Interviewer: How can a small helical protein grip a surface made largely of loops, where small side chains and exposed backbone lie among charged residues? That is the problem on this bacterial DNA-deoxyinosine glycosylase.

The target is: MERIACFDPVIGENSRVLILGTMPSVRSLQENFYYAHPGNAFWKILGEAYGCEVFTVEQKRAVILENGLALWDVMRSCERSGSLDSAIRNPIPNDFAALFERYPDIRRVLFNGAKAEECFLRLAGETLGGREAVRLPSTSPANTLPFEEKCRIWLDALQQRDFTAKYRAEEGS

The starting binder is: QSFEELYNWKKEGNAEGIAAFLREVQKNATQKQRDDFEDEFAQAGALSREEFVEFMREFQRRVNQ

Modelled complex:
């Protein structure tokens, strides 16, 4: 049995949209960065959304931070065994109340997959406040939705970031 | 095609092989079963080869009930 800790968030003072998965995959832990499995569509989608190459960890961090995004996972830690029935034990969520207090400009949360949303709402849903929350199709290789469809849905969600702010700025001028 | 091949493709990062195989395995799965499987598959990398094959057999049984 091995205790698994999630990655530190990729987040900055300019972050407005938080993207959450459930917890790091084995491949991501081995490579020490988010969504590292070659079959995971996440970074390809981000490259399409922002017109950039996203190959190195530095490029990956940059595309997130420069575009007002943030990355984290719902689970802070869990225990993992080789047993089929107990692959994940004793989930402990991250402290989202502290995160949102420190980064109050985060007004949207995007869930990378249904389980991320389900876990967040069950374990930390009270912290959401008035923030918008959107479930997106998982970028996991196990999600077999065609890439073009997956990408279209993700791009729509990523590009919706300023709609409310635009209306507020117009009213407040 | 076999669950042992899927295990190898997962270890290798062969996205095309994984996607093609899983499309067939999941064709009769409910959306709930697919959603649950996404996270289970992500964590299945901790399993031995034999445990992974049994994990996949168990999923296949669930889908075919």
């Amino acid at each position: 049995m091995e205790r698994i800790a999630c990655f530190d968030p990729v987040i900055g003072e300019n972050s407005r949209v938080l993207i959450l998965g459930t917890m790091p995959s084995v491949r991501s832990l081995q490579e020490n960065f988010y969504y590292a499995h070659p079959g995971n569509a996440f970074w390809k989608i981000l490259g399409e959304a922002y017109g950039c190459e996203v190959f190195t960890v530095e490029q990956k961090r940059a595309v997130i931070l420069e575009n007002g995004l943030a990355l984290w996972d719902v689970m802070r830690s869990c225990e993992r065994s080789g047993s089929l029935d107990s692959a994940i034990r004793n989930p402990i969520p991250n402290d989202f109340a502290a995160l949102f207090e420190r980064y109050p400009d985060i007004r949207r949360v995007l869930f990378n997959g249904a389980k991320a949303e389900e876990c967040f709402l069950r374990l930390a849903g009270e912290t959401l406040g008035g923030r918008e929350a959107v479930r997106l199709p998982s970028t996991s290789p196990a999600n077999t939705l065609p890439f073009e469809e997956k990408c279209r849905i993700w791009l729509d969600a990523l590009q919706q970031r300023d709609f409310t702010a635009k209306y507020r700025a117009e009213e407040g001028s | 095609q076999s669950f042992e091949e899927l295990y190898n493709w997962k270890k290798e990062g062969n996205a095309e092989g994984i996607a093609a195989f899983l499309r067939e395995v999941q064709k009769n799965a409910t959306q709930k079963q697919r959603d649950d499987f996404e996270d289970e598959f992500a964590q299945a990398g901790a399993l031995s080869r034999e445990e992974f094959v049994e994990f996949m057999r168990e999923f296949q049984r669930r889908v075919n009930q």

Designer: Every structure and binding outcome here is a prediction, with no measured affinity behind it. Initially, binder L22, F37 and F41 gather around target A142, while binder D36 forms a salt bridge with target K115. Each variant is compared with the incumbent, the best design so far.

Interviewer: Does L47V make this a weaker binder?

Designer: No, predicted binding is essentially unchanged. In a binder loop, L47 grazes target G82 and S83, while the shorter valine rests against S83 and L84. That brings no evident advantage, so leucine stays.

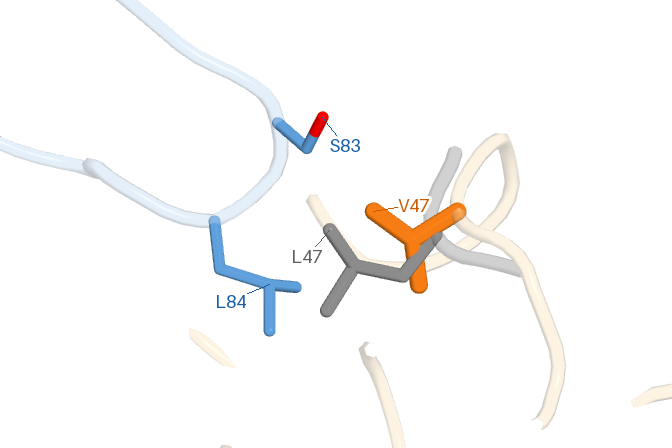
L47V beside target S83 and L84, with the old binder overlaid on the new pose, the old side chain gray, the new orange and target residues blue. Each close-up shows one of several predicted models, with close polar atoms joined by dashes; the discussion ignores those that don't recur across predictions.

Interviewer: After Q26W/D36Q, does the binder attach better?

Designer: No, it is predicted to attach far less well, and no reliable complex emerges. Q26, in helix 2, loses the amide that hydrogen-bonds to target A142's backbone, and D36, in helix 3, loses the charge that pairs with target K115. Either could matter, and neither replacement is kept.

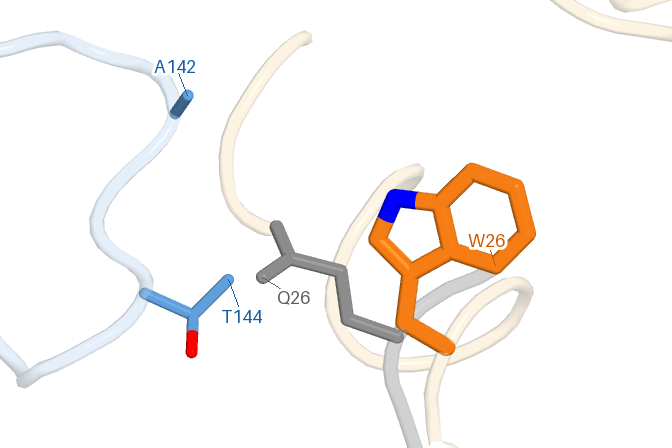
Q26W with target A142 and T144.

Interviewer: Might G45D be expected to bind more poorly?

Designer: No, it should bind better, and it becomes the incumbent. Glycine in helix 3 hardly reaches target V26, whereas aspartate packs against it. A negative charge may also suit the neighboring target R27, though this model shows no salt bridge.

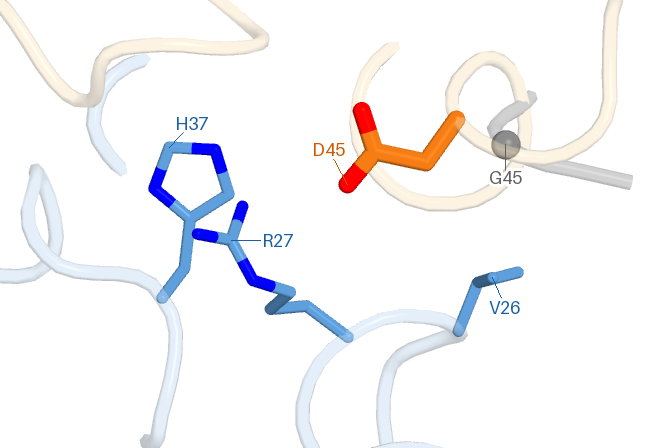
G45D with target V26, R27 and H37.

Interviewer: Does D39E/E51K weaken binding?

Designer: No, the prediction is about level, so the incumbent stands. In helix 3, D39 brushes target M23 and K115, and the longer glutamate brushes M23 and S86. Position 51, in helix 4, has no lasting target contact with either charge.

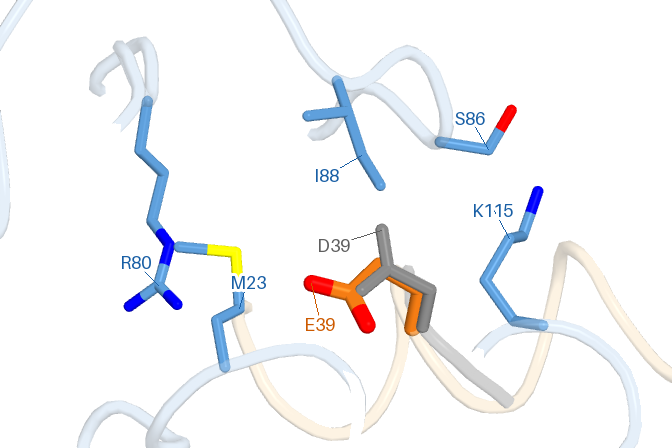
D39E with target M23, S86 and K115.

Interviewer: Can you say whether L22S/F41N attaches better?

Designer: It attaches far less well in the prediction and is dropped. L22 in helix 2 and F41 in helix 3 both pack against target A142. With smaller polar residues there, the binder finds no convincing placement, plausibly because the alanine loses its hydrophobic cover.

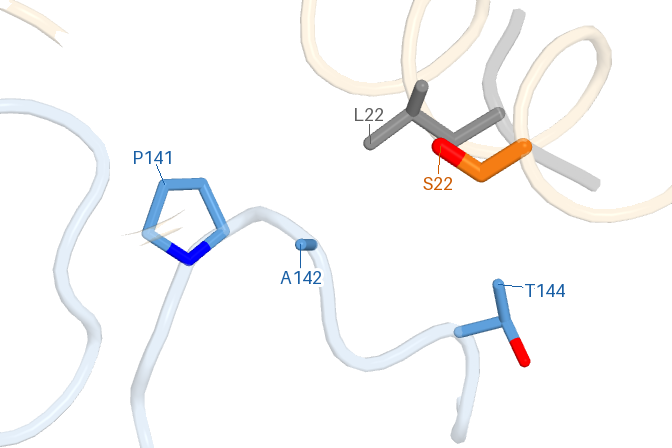
L22S with target P141, A142 and T144.

Interviewer: Might D45N bind more poorly?

Designer: Yes, poorer binding is expected, so aspartate remains. Asparagine gives up the packing on target V26 and only skims R27 and H37. It is nearly the same size but neutral, which suggests that charge matters here.

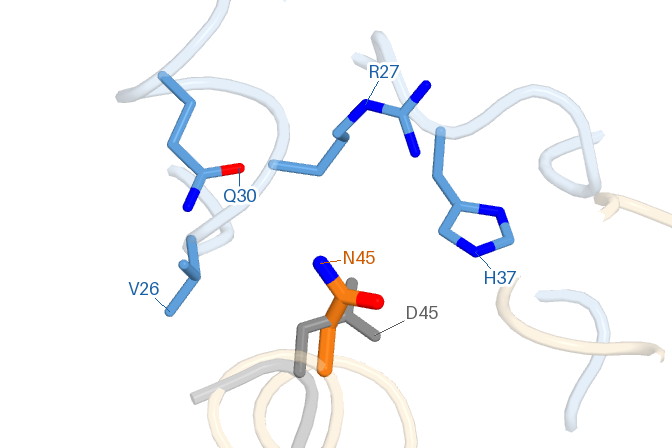
D45N with target V26, R27 and H37.

Interviewer: Does D45Y/F55W make a weaker binder?

Designer: Yes, far weaker by prediction, with no dependable binding arrangement, and it is discarded. The incumbent has D45 against target V26 and F55, in helix 4, against target L84. Both side chains grow and an acid disappears, so crowding or lost charge could be responsible.

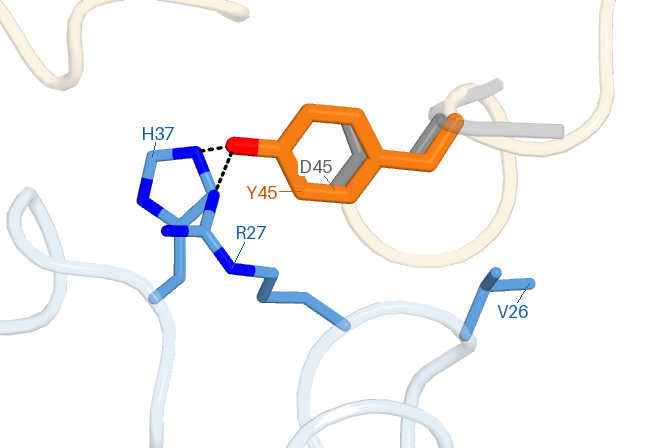
D45Y with target V26, R27 and H37.

Interviewer: With R34Y/E54D, does the binder attach better?

Designer: No, about as before in the model, and neither is retained. R34, in helix 3, has no steady target partner, but tyrosine hydrogen-bonds to target A142's backbone. Position 54, in helix 4, stays out of contact. Binder Q26 gains a hydrogen bond to target T144 and binder K32 a salt bridge to target E118, while binder F37 loses its packing on A142. Gains and losses may cancel.

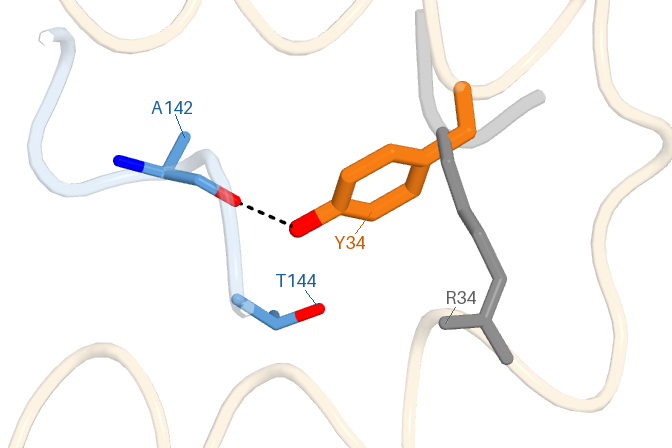
R34Y with target A142 and T144.

Interviewer: Would you expect poorer binding from E12M?

Designer: No, binding should be similar, and glutamate stays. Either side chain in this helix 1 position only grazes target P38, so methionine probably has little surface to bury.

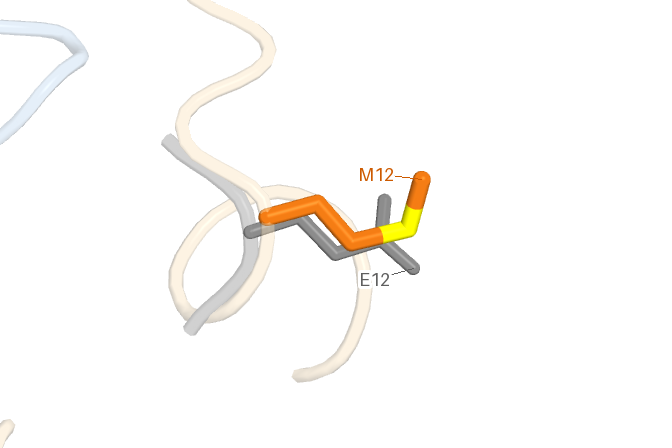
E12M, with no target residue near enough to draw.

Interviewer: Does L22Y weaken the binder?

Designer: Yes, greatly, according to the prediction. Leucine fits against target A142, but with tyrosine no trustworthy complex forms. The larger ring and its hydroxyl may not fit there. Together with the serine variant, this suggests a need for a nonpolar side chain of moderate size, and leucine stays.

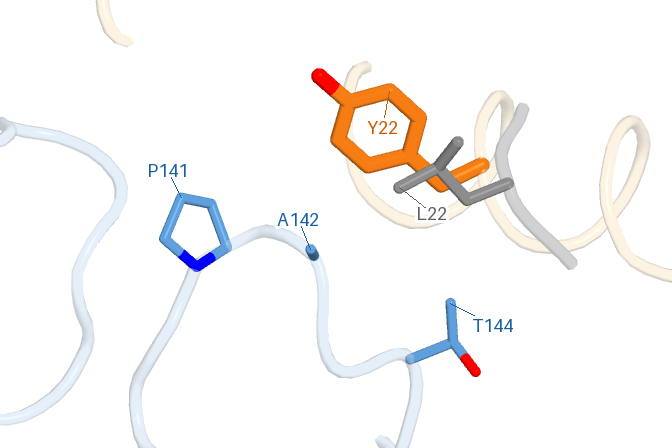
L22Y with target P141, A142 and T144.

Interviewer: Is attachment better after D45E/E54A?

Designer: No, it is predicted to be much the same, so the incumbent holds. Glutamate preserves the packing on target V26 and also reaches R27, packing against it and forming a salt bridge. Position 54 still has no steady contact. Either acid appears acceptable at 45.

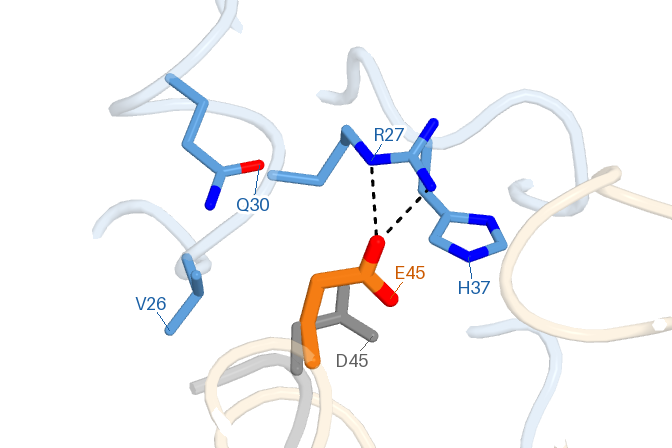
D45E with target V26, R27 and H37.

Interviewer: Might K10Q/L47Y be expected to bind more poorly?

Designer: No, it should bind better, and both replacements carry forward. Position 10, in helix 1, keeps its backbone hydrogen bond to target H37. Y47 packs on target L84 as the incumbent's leucine does, and adds packing on S83 and a hydrogen bond to its backbone. Binder D45 now bridges to target R27, although F55 leaves L84 and two like-charge pairs appear. Tyrosine's reach is a plausible explanation, but neither replacement is tested alone.

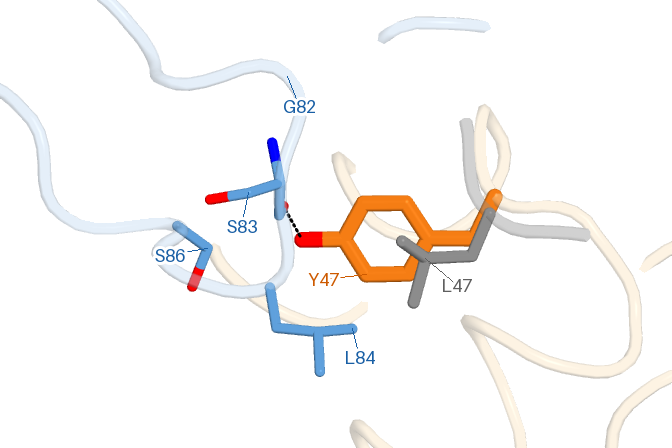
L47Y with target G82, S83, L84 and S86.

Interviewer: Does D45L make a weaker binder?

Designer: Yes, a far weaker one is predicted, so aspartate stays. Leucine packs on target H37 but cannot form the salt bridge with R27. Like the asparagine variant, it points to the value of negative charge.

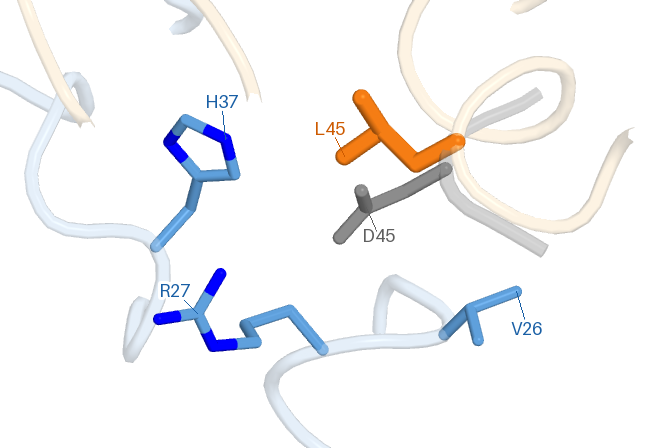
D45L with target V26, R27 and H37.

Interviewer: Does the binder attach better after A19T/F37I?

Designer: No, modelled attachment is far poorer, and both are set aside. In helix 2, A19 lightly touches target P141 and T144, whereas threonine hydrogen-bonds to P141's backbone and packs on T144. However, I37 scarcely reaches target A142, which phenylalanine covers, and binder E38 shifts from A142 toward target S138 and S140. Uncovering A142 may outweigh the new bonds, though the two effects cannot be separated.

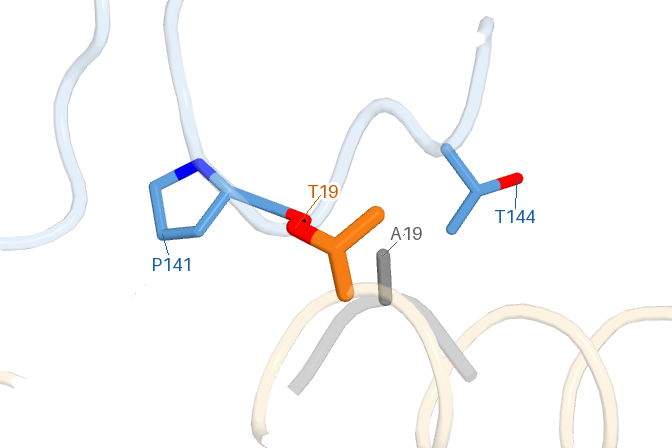
A19T with target P141 and T144.

Interviewer: Might K32E bind more poorly?

Designer: No, similar binding is expected, and lysine remains. K32, in helix 3, lies near the like-charged target K115. Glutamate removes that pairing but finds no steady partner, so the repulsion is probably minor.

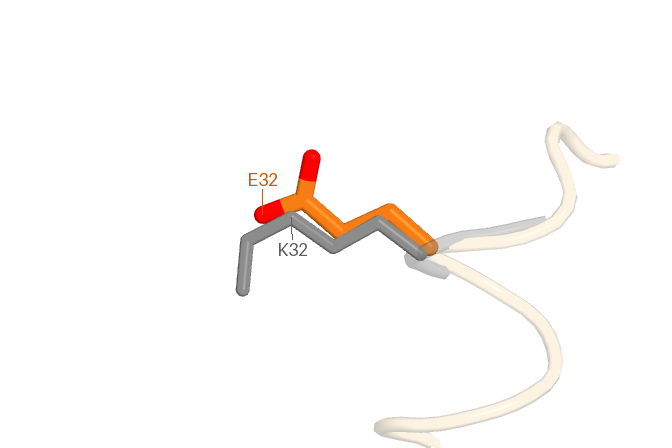
K32E, with no target residue near enough to draw.

Interviewer: Does A42D/Q60E weaken binding?

Designer: No, predicted binding is stronger, and this becomes the incumbent. A42, in helix 3, only skims target S25 and V26, while aspartate hydrogen-bonds to target S140, whose hydroxyl is a natural partner for a carboxylate. Binder Y47 loses its packing on S83. Position 60, in helix 4, has no steady target contact either way, so D42 is the likelier contributor, though it is not isolated.

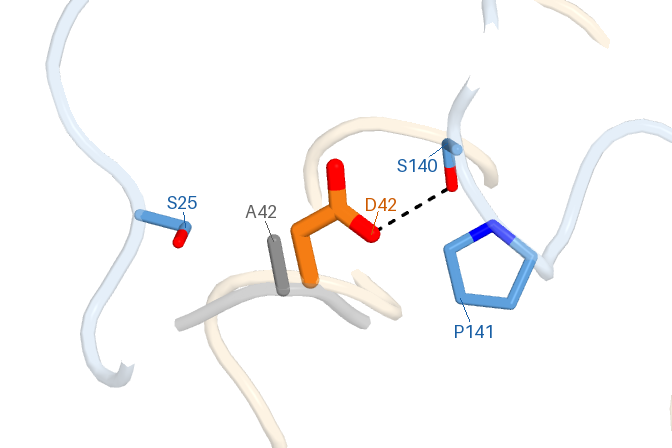
A42D with target S25, S140 and P141.

Interviewer: After F41H, does the binder attach better?

Designer: No, it is predicted to attach far less well, so phenylalanine stays. Histidine still packs on target A142, but binder Q10 loses its bond to target H37 and binder D45 its packing on V26. A smaller, more polar ring may unsettle how the whole binder sits.

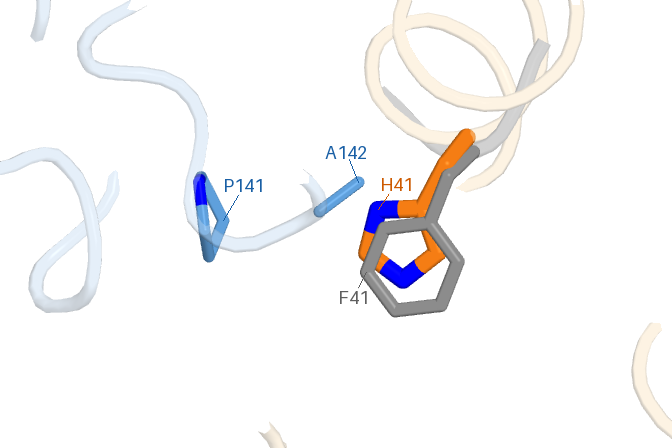
F41H with target P141 and A142.

Interviewer: Which design comes out best overall?

Designer: The one carrying K10Q/A42D/G45D/L47Y/Q60E. It is predicted to bind far better than the start, with a confidently modelled interface.

Its sequence is: QSFEELYNWQKEGNAEGIAAFLREVQKNATQKQRDDFEDEFDQADAYSREEFVEFMREFERRVNQ

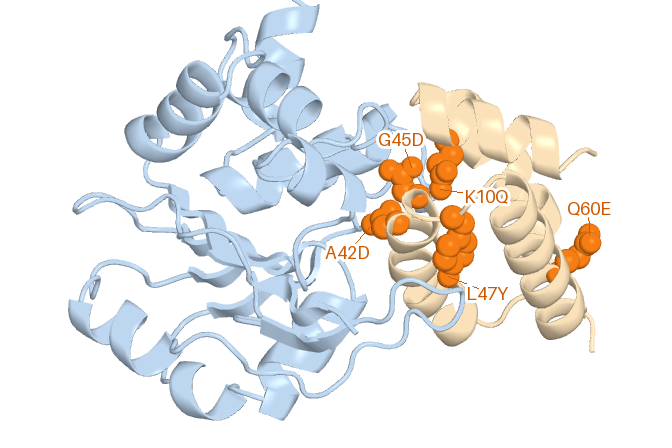
The final complex, with the target pale blue, the binder pale orange and side chains that differ from the start as orange spheres.

Interviewer: What does this target want from a binder?

Designer: The predictions favor hydrophobic cover for target A142, supplied by leucine at binder position 22 and phenylalanines at 37 and 41. They favor an acid at 45, beside target V26 and R27. Aspartate at 42 for target S140 and tyrosine at 47 for target L84 also look useful, though each arrives with another replacement.

The best model also keeps polar links from binder D36 to target K115, E38 to N143, Q43 to R80, R23 to T144 and the backbone of Q10 to H37. Peripheral changes at 12, 32, 51 and 54 make little predicted difference.

The predictions argue against tyrosine at 22, histidine at 41 and neutral residues at 45. Above all, they discourage disturbing the cluster around A142, even in a variant that gains hydrogen bonds nearby.